Substitutions in a nanobody against the anti-sigma F factor antagonist

The target is the anti-sigma F factor antagonist from Bacillota.

Target sequence: MTPEIEVLDSTLVARLQGELDMKVTDSMRSALDQALDTSGAKHLLFDLRQVSFIDSSGLGVILGRYRRIVDKGGRLGFVNVEPPVRRVLELSGVLRISTEFQDEHQAVAELARGGLA

Starting nanobody, numbered sequentially rather than by an antibody scheme: QVQLQESGGGLVQAGGSLRLSCAASGSLSDVMRIDWDRQAPGKQRELVATITRNGYTKYADSVKGRFTISRDNAKNTVYLQMNSLKPEDTAVYYCNALVFDEDGDFDLYWGQGTQVTVSS

This is the structural model for those sequences.
């Protein structure tokens, strides 16, 4: 898997594809870490439009990257989540510590404002 | 495991002040983030203020300039100083703590809440 990564207004936007499981965790982690290291992005936004499946190992990569930014007030966001993947995010409790947005543009704009409301 | 206990709520007249406390049973050094949320009758719970382990703070627009979140690691306590209170601030206030374990999993701990009532 080769995630498409773009930094917009201090938000790292990662567009993931396929099945997020043990087969891709090493490459996904490496790509995200390198992008965070070089950009210094404050927030994380995952676009899951092309993600059909996620398990605990795939989710662990996402949460591990969130852990890197939370101390500096970074936020975790998701867009374009399909129902099966949404159920995993709900059952794991991730949606209680993150924000789901309607689309990428709205998400980046809201995260750039830095407000809670 | 972290246990949280809120205190400092009560009845206050509009324009008054209250200081809420969120005392933790364990060290706050392992807690990545503490939030104050509030829930008014018939409304959804909303985030009010955030403080992170490294001291970053953020506030809801409705309370910005009136509320101040702070932490005292020696006392394992996070405070919410609420000034210029309005009837609209009436709610049950909850603190919650975000903790990550070594495996990358997270736990979110909640207090029981403390009632704040602002009369006109």
């Amino acid at each position: 898997m080769t995630p498409e990564i773009e930094v917009l207004d201090s938000t790292l936007v990662a567009r993931l594809q396929g099945e997020l499981d043990m087969k891709v965790t090493d490459s996904m982690r490496s790509a995200l870490d390198q992008a965070l290291d070089t950009s210094g992005a404050k927030h994380l936004l995952f676009d899951l439009r092309q993600v059909s499946f996620i398990d605990s190992s795939g989710l662990g990569v996402i949460l591990g990257r969130y852990r890197r930014i939370v101390d500096k007030g970074g936020r975790l966001g998701f867009v374009n989540v399909e129902p099966p993947v949404r159920r995993v995010l709900e059952l794991s409790g991730v949606l209680r510590i993150s924000t789901e947005f309607q689309d990428e543009h709205q998400a980046v704009a809201e995260l750039a404002r830095g407000g809670l409301a | 495991q972290v246990q949280l206990q809120e205190s400092g709520g009560g009845l206050v007249q509009a324009g008054g002040s209250l200081r809420l406390s969120c005392a933790a049973s364990g060290s706050l050094s392992d807690v990545m983030r503490i939030d104050w949320d509030r829930q008014a009758p018939g409304k959804q719970r909303e985030l009010v203020a955030t403080i992170t382990r490294n001291g970053y703070t953020k506030y809801a627009d409705s309370v910005k300039g009136r509320f101040t979140i702070s932490r005292d690691n020696a006392k394992n306590t996070v405070y919410l100083q609420m000034n210029s209170l309005k009837p609209e601030d009436t709610a049950v206030y909850y603190c919650n703590a975000l903790v990550f374990d070594e495996d990358g999993d997270f736990d979110l701990y909640w207090g029981q809440g403390t009632q704040v009532t602002v009369s006109s």

All structures and binding outcomes here are computed predictions, not measurements.

1. Problem: Is R33E, in the binder's CDR1, an upgrade over the starting sequence for predicted binding? Solution: No, it's a downgrade. R33 hydrogen-bonds to target Y66 and rests against target V70, whereas the glutamate variant cannot be placed reliably. A shorter side chain of opposite charge probably cannot supply these contacts. The starting design remains the parent sequence, on which the next variant is built.

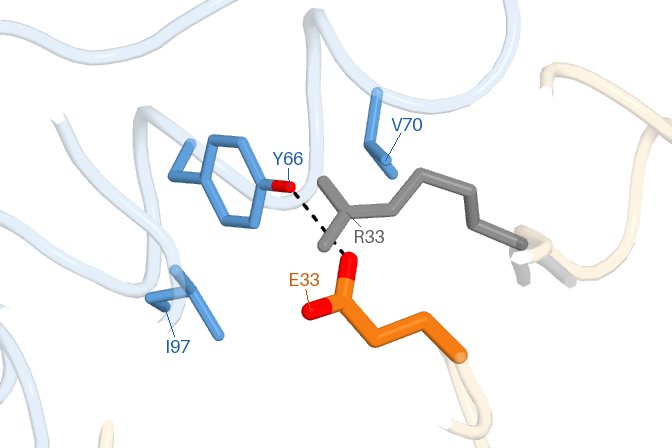
R33E beside target Y66, V70 and I97, with the old side chain gray, the new one orange and target residues blue. Each close-up shows one of several predicted models, with close polar atoms joined by dashes; the text counts only contacts that most of the models share.

2. Problem: If M32N were adopted in CDR1, would it be worth keeping? Solution: Yes, predicted binding improves greatly. M32 lies against target V70, while N32 hydrogen-bonds to target D71, suggesting that a small amide suits this acidic neighbor better. Elsewhere, binder R33 gains a hydrogen bond to the backbone of target I97, and binder F100 reaches V70. Binder K58 loses its contacts with target G114 and sits near the like-charged target R75. M32N joins the parent sequence.

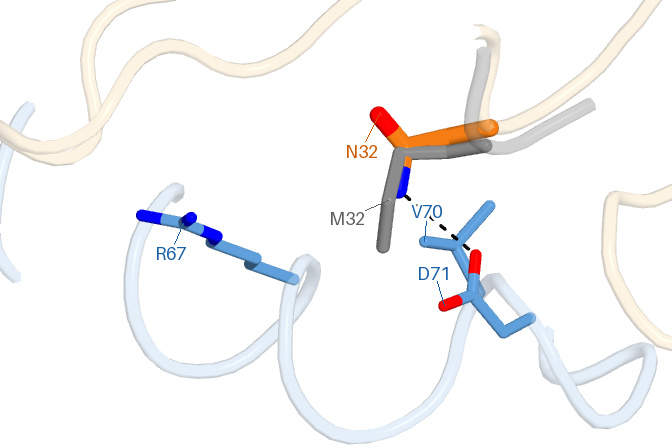
M32N with target R67, V70 and D71.

3. Problem: Does N54Q, in CDR2, confer improved recognition of the target? Solution: No; predicted recognition is essentially unaffected. Both residues touch target D71 and form a backbone-to-backbone hydrogen bond with it, which may explain why side-chain length matters little. New contacts from Q54 to target K72 and from binder W110 to target R96 bring no clear benefit. The parent sequence keeps N54.

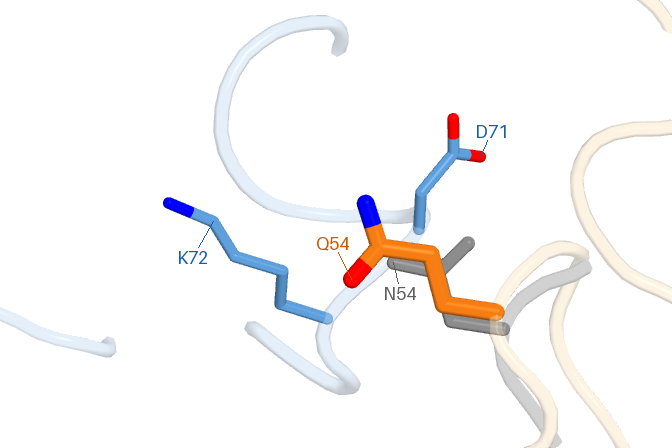
N54Q with target D71 and K72.

4. Problem: Is G104D, in CDR3, an upgrade over the parent sequence? Solution: Yes, it's a predicted upgrade in binding. G104 only grazes target L63 and R67. Aspartate fits against target G64 and forms a salt bridge with R67, so the gain plausibly comes from giving this helical arginine a negative partner. G104D is carried forward.

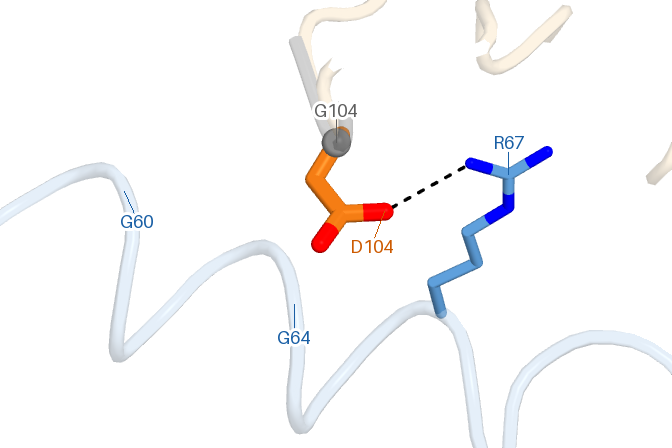
G104D with target G60, G64 and R67.

5. Problem: If L98W/F106L were adopted in CDR3, would the pair be worth keeping? Solution: No, predicted binding declines sharply. Binder L98 touches target I97, and binder F106 covers a largely hydrophobic patch of target L63, G93, V94 and I97. The variant has no dependable bound structure. Tryptophan may crowd its site and leucine may underfill the patch, but their effects cannot be separated. Neither is kept.

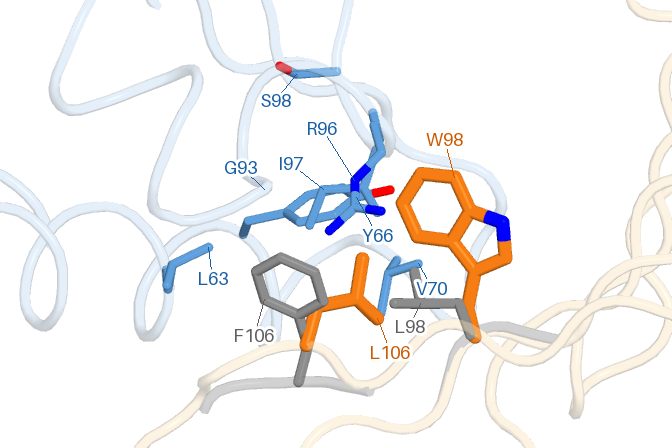
L98W/F106L laid onto the parent sequence's pose, with target residues including L63, Y66, G93 and I97.

6. Problem: Does F100Y, in CDR3, confer improved recognition? Solution: No, modelled recognition becomes much worse. F100 lies against target Y66, R67 and V70. Tyrosine contacts target L63 and R67 and hydrogen-bonds to their backbones, but gives up Y66 and V70; binder N32 also loses its contact with V70. Accommodating the hydroxyl seems to cost more in packing than the new bonds return. F100 stays.

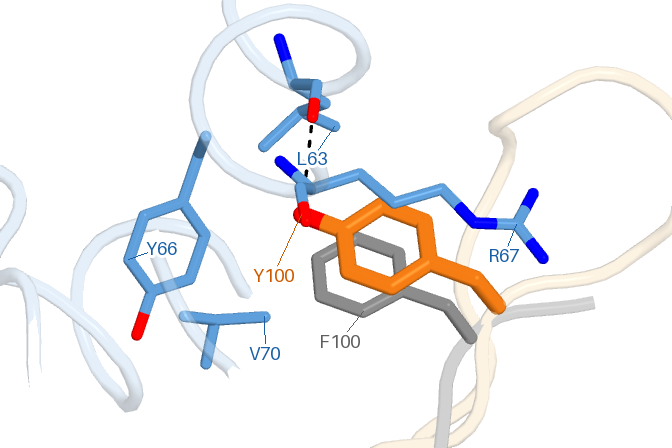
F100Y with target L63, Y66, R67 and V70.

7. Problem: Is T52S, in CDR2, an upgrade over the parent sequence? Solution: Yes, it's an upgrade in computed binding. Threonine and serine both touch target D71 and hydrogen-bond to its backbone, so the contacts do not explain the gain. Serine retains the hydroxyl and drops only a methyl group. T52S enters the parent sequence.

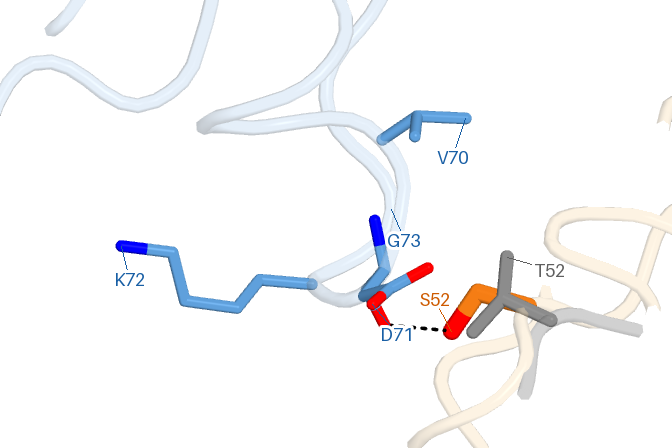
T52S with target V70, D71, K72 and G73.

8. Problem: Would F100D, in CDR3, be worth keeping if adopted? Solution: No, predicted binding declines steeply. In the current parent sequence, the ring spans target L63, Y66, R67 and V70; with aspartate, no reliable pose emerges. Although R67 offers a positive charge, a small carboxylate probably cannot replace broad nonpolar contact along this helix. The substitution is dropped.

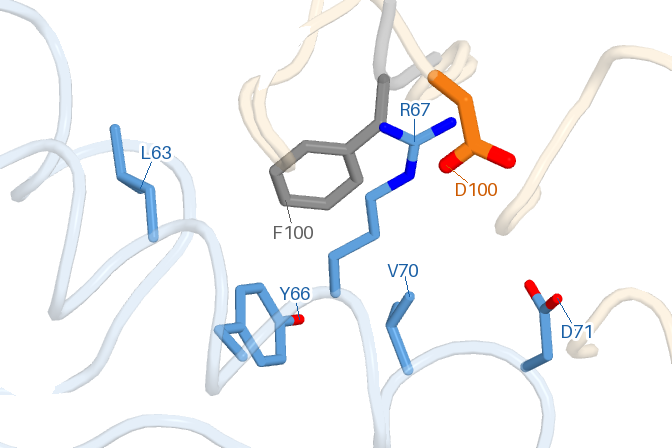
F100D laid onto the parent sequence's pose, with target L63, Y66, R67, V70 and D71.

9. Problem: Does F106Q, in CDR3, confer improved recognition? Solution: No, predicted recognition worsens greatly. F106 contacts target L63, G93, V94 and I97. The variant binds in a different modelled pose, with Q106 against target L63 and G64 and hydrogen-bonded to the backbones of target G60 and L63. The shift suggests that the ring helps anchor the binder on the hydrophobic patch. F106 is retained.

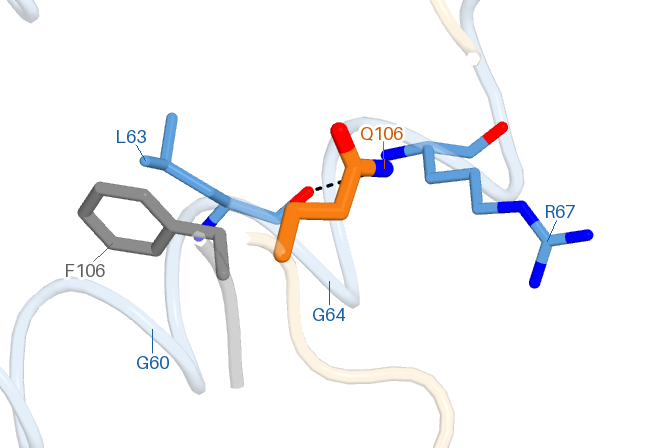
F106Q with the old binder laid onto the new pose, beside target G60, L63, G64 and R67.

10. Problem: Is N54G/K58L, in CDR2, an upgrade over the parent sequence? Solution: Yes, for predicted binding it's an upgrade. G54 gives up packing against target D71 but preserves the backbone hydrogen bond. K58 touches target G114, whereas L58 also reaches target R75 and L116. Leucine may help by adding nonpolar contact and removing a positive charge near R75, although neither substitution is tested alone. Both are carried forward.

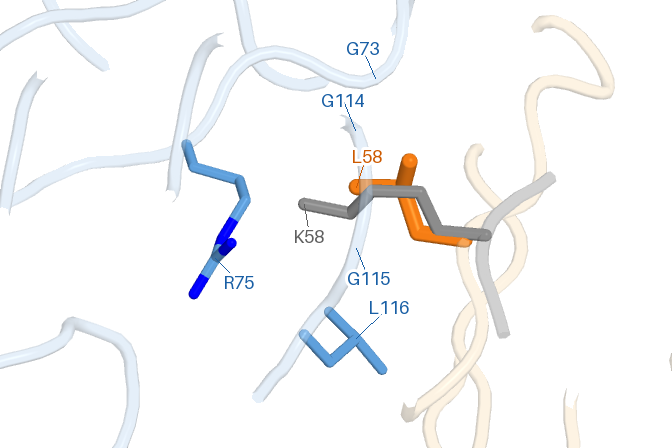
K58L with target G73, R75, G114, G115 and L116.

11. Problem: If F106Y were adopted in CDR3, would it be worth keeping? Solution: No, computed binding declines. Tyrosine holds on to target L63 and V94 and hydrogen-bonds to the backbone of target S92, but loses target G93 and I97. Among other shifts, binder R45 comes near the like-charged target R96, and binder N32 and L58 lose target V70 and G114, respectively. The hydroxyl may unseat the ring and disturb the wider fit. The parent sequence is unchanged.

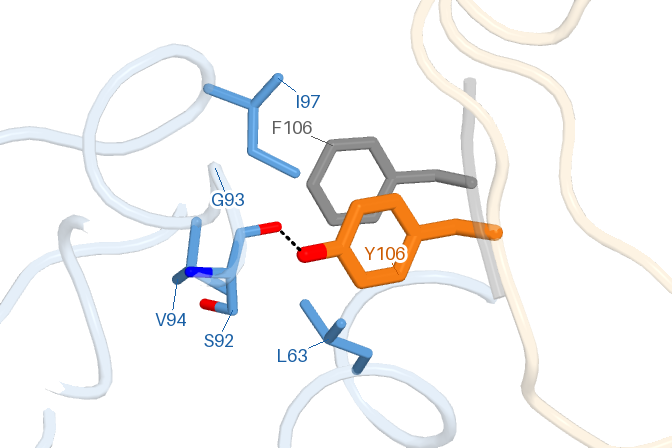
F106Y with target L63, S92, G93, V94 and I97.

12. Problem: Does D103S, in CDR3, confer improved recognition? Solution: No; modelled recognition is about the same. Both aspartate and serine merely brush target R67. Unlike its binder neighbor D104, D103 makes no salt bridge there, which probably makes its charge dispensable. D103S is not adopted.

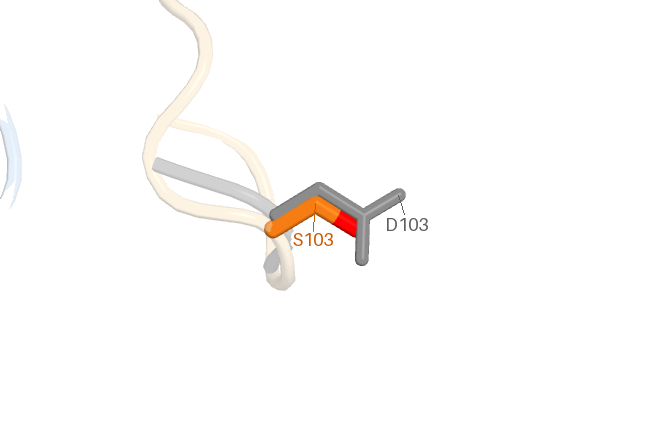
D103S, with no target residue close enough to be drawn.

13. Problem: Is Y56E/L98E, spanning CDR2 and CDR3, an upgrade over the parent sequence? Solution: No, it's a large downgrade in predicted binding. Binder Y56 rests on target K72 and G73, and binder L98 on target Y66 and I97. The variant cannot be positioned with confidence. Losing the ring or burying a charge among hydrophobic residues could each be responsible. Both substitutions are discarded.

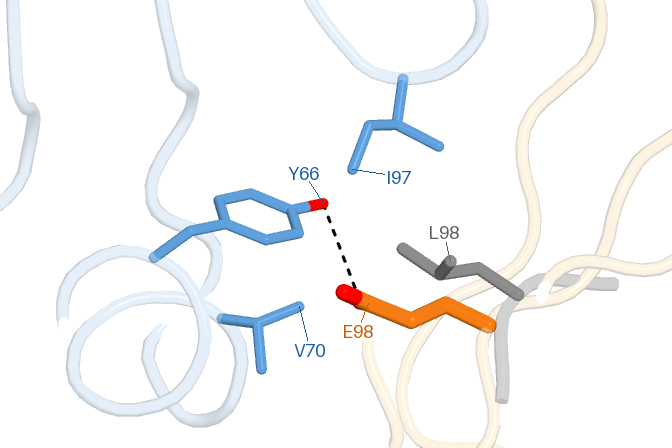
L98E with target Y66, V70 and I97.

14. Problem: Would Y56F/F100W, in CDR2 and CDR3, be worth keeping? Solution: No, predicted binding declines greatly. F56 preserves the contacts with target K72 and G73, while W100 keeps target Y66, R67 and V70 and adds L63. Elsewhere, binder Y59 loses its backbone hydrogen bond with target L116, and binder L98 parts from Y66. The larger ring may displace its neighbors, but the contacts hardly explain so large a decline, and Y56F may contribute. Neither is retained.

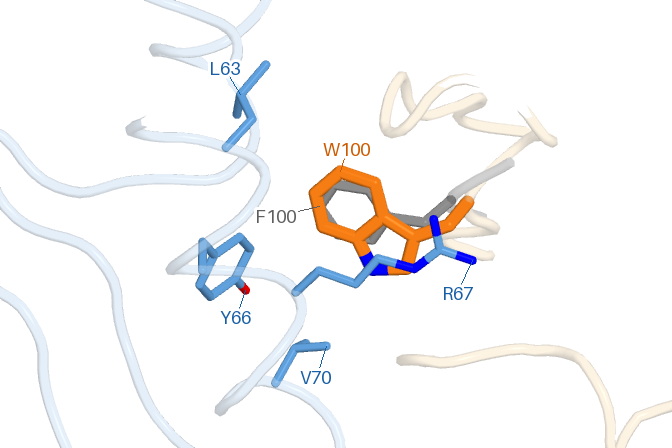
F100W with target L63, Y66, R67 and V70.

15. Problem: Does N32L/R53F, in CDR1 and CDR2, confer improved recognition? Solution: No, computed recognition is far worse. Binder N32 touches target V70 and hydrogen-bonds to target D71, with which binder R53 forms a salt bridge. The variant yields no trustworthy pose. Two hydrophobic replacements likely deprive the carboxylate of polar partners, though the share of each is unknown. N32 and R53 remain.

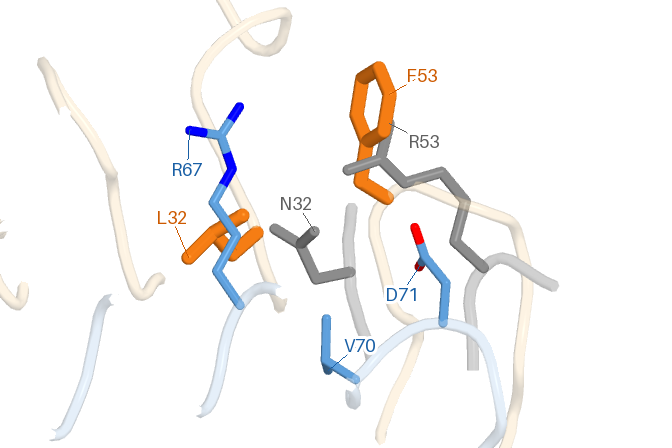
N32L/R53F with target R67, V70 and D71.

16. Problem: Is F106Q, in CDR3, an upgrade now that the parent sequence carries N54G/K58L? Solution: No, it's a large downgrade in predicted binding. Q106 hydrogen-bonds to the backbone of target S92, and binder W110 gains contact with target R96, but the ring's packing against target L63, G93, V94 and I97 is gone. As in variant 9, polar bonding appears to be a poor exchange for covering this patch. F106 stays.

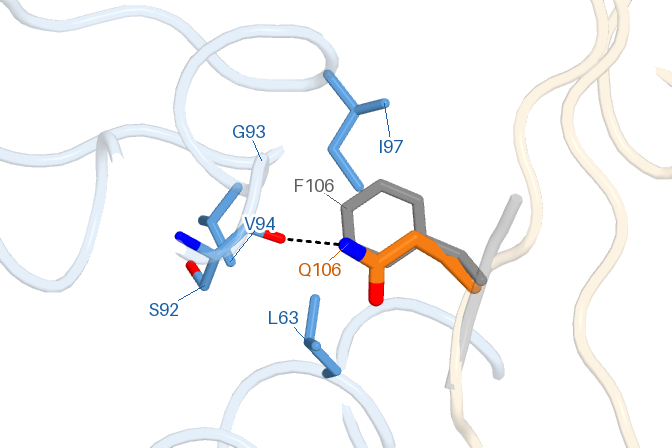
F106Q with target L63, S92, G93, V94 and I97.

The best design carries M32N/T52S/N54G/K58L/G104D. Its interface is modelled with confidence, and it is predicted to bind far better than the starting nanobody.

Final sequence: QVQLQESGGGLVQAGGSLRLSCAASGSLSDVNRIDWDRQAPGKQRELVATISRGGYTLYADSVKGRFTISRDNAKNTVYLQMNSLKPEDTAVYYCNALVFDEDDDFDLYWGQGTQVTVSS

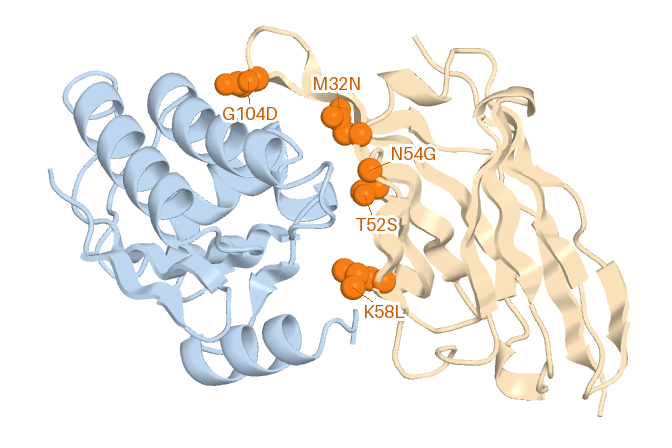
The whole final complex, with the target pale blue, the binder pale orange and side chains that differ from the start as orange spheres.

Against this target, the predictions favor a hydrophobic CDR3 core, with binder F100 along target Y66, R67 and V70, and binder F106 over target L63, G93, V94 and I97. Every variant that replaces either phenylalanine fares worse, even with tyrosine. Binder L98, against target Y66 and I97, and binder Y56, against target K72 and G73, also seem worth preserving, although they are changed only in pairs.

Around that core, the predictions favor polar partners for target D71, namely an amide at binder position 32, a small hydroxyl at 52 and arginine at 53. They also favor binder R33 beside target Y66 and binder D104 opposite target R67. Binder position 54 appears to work mainly through its backbone, and glycine there is favored together with leucine at 58, near target R75 and L116. The changes to avoid are polar or differently sized side chains in the core, charge reversal at binder position 33, and hydrophobic replacement of binder N32 and R53 together.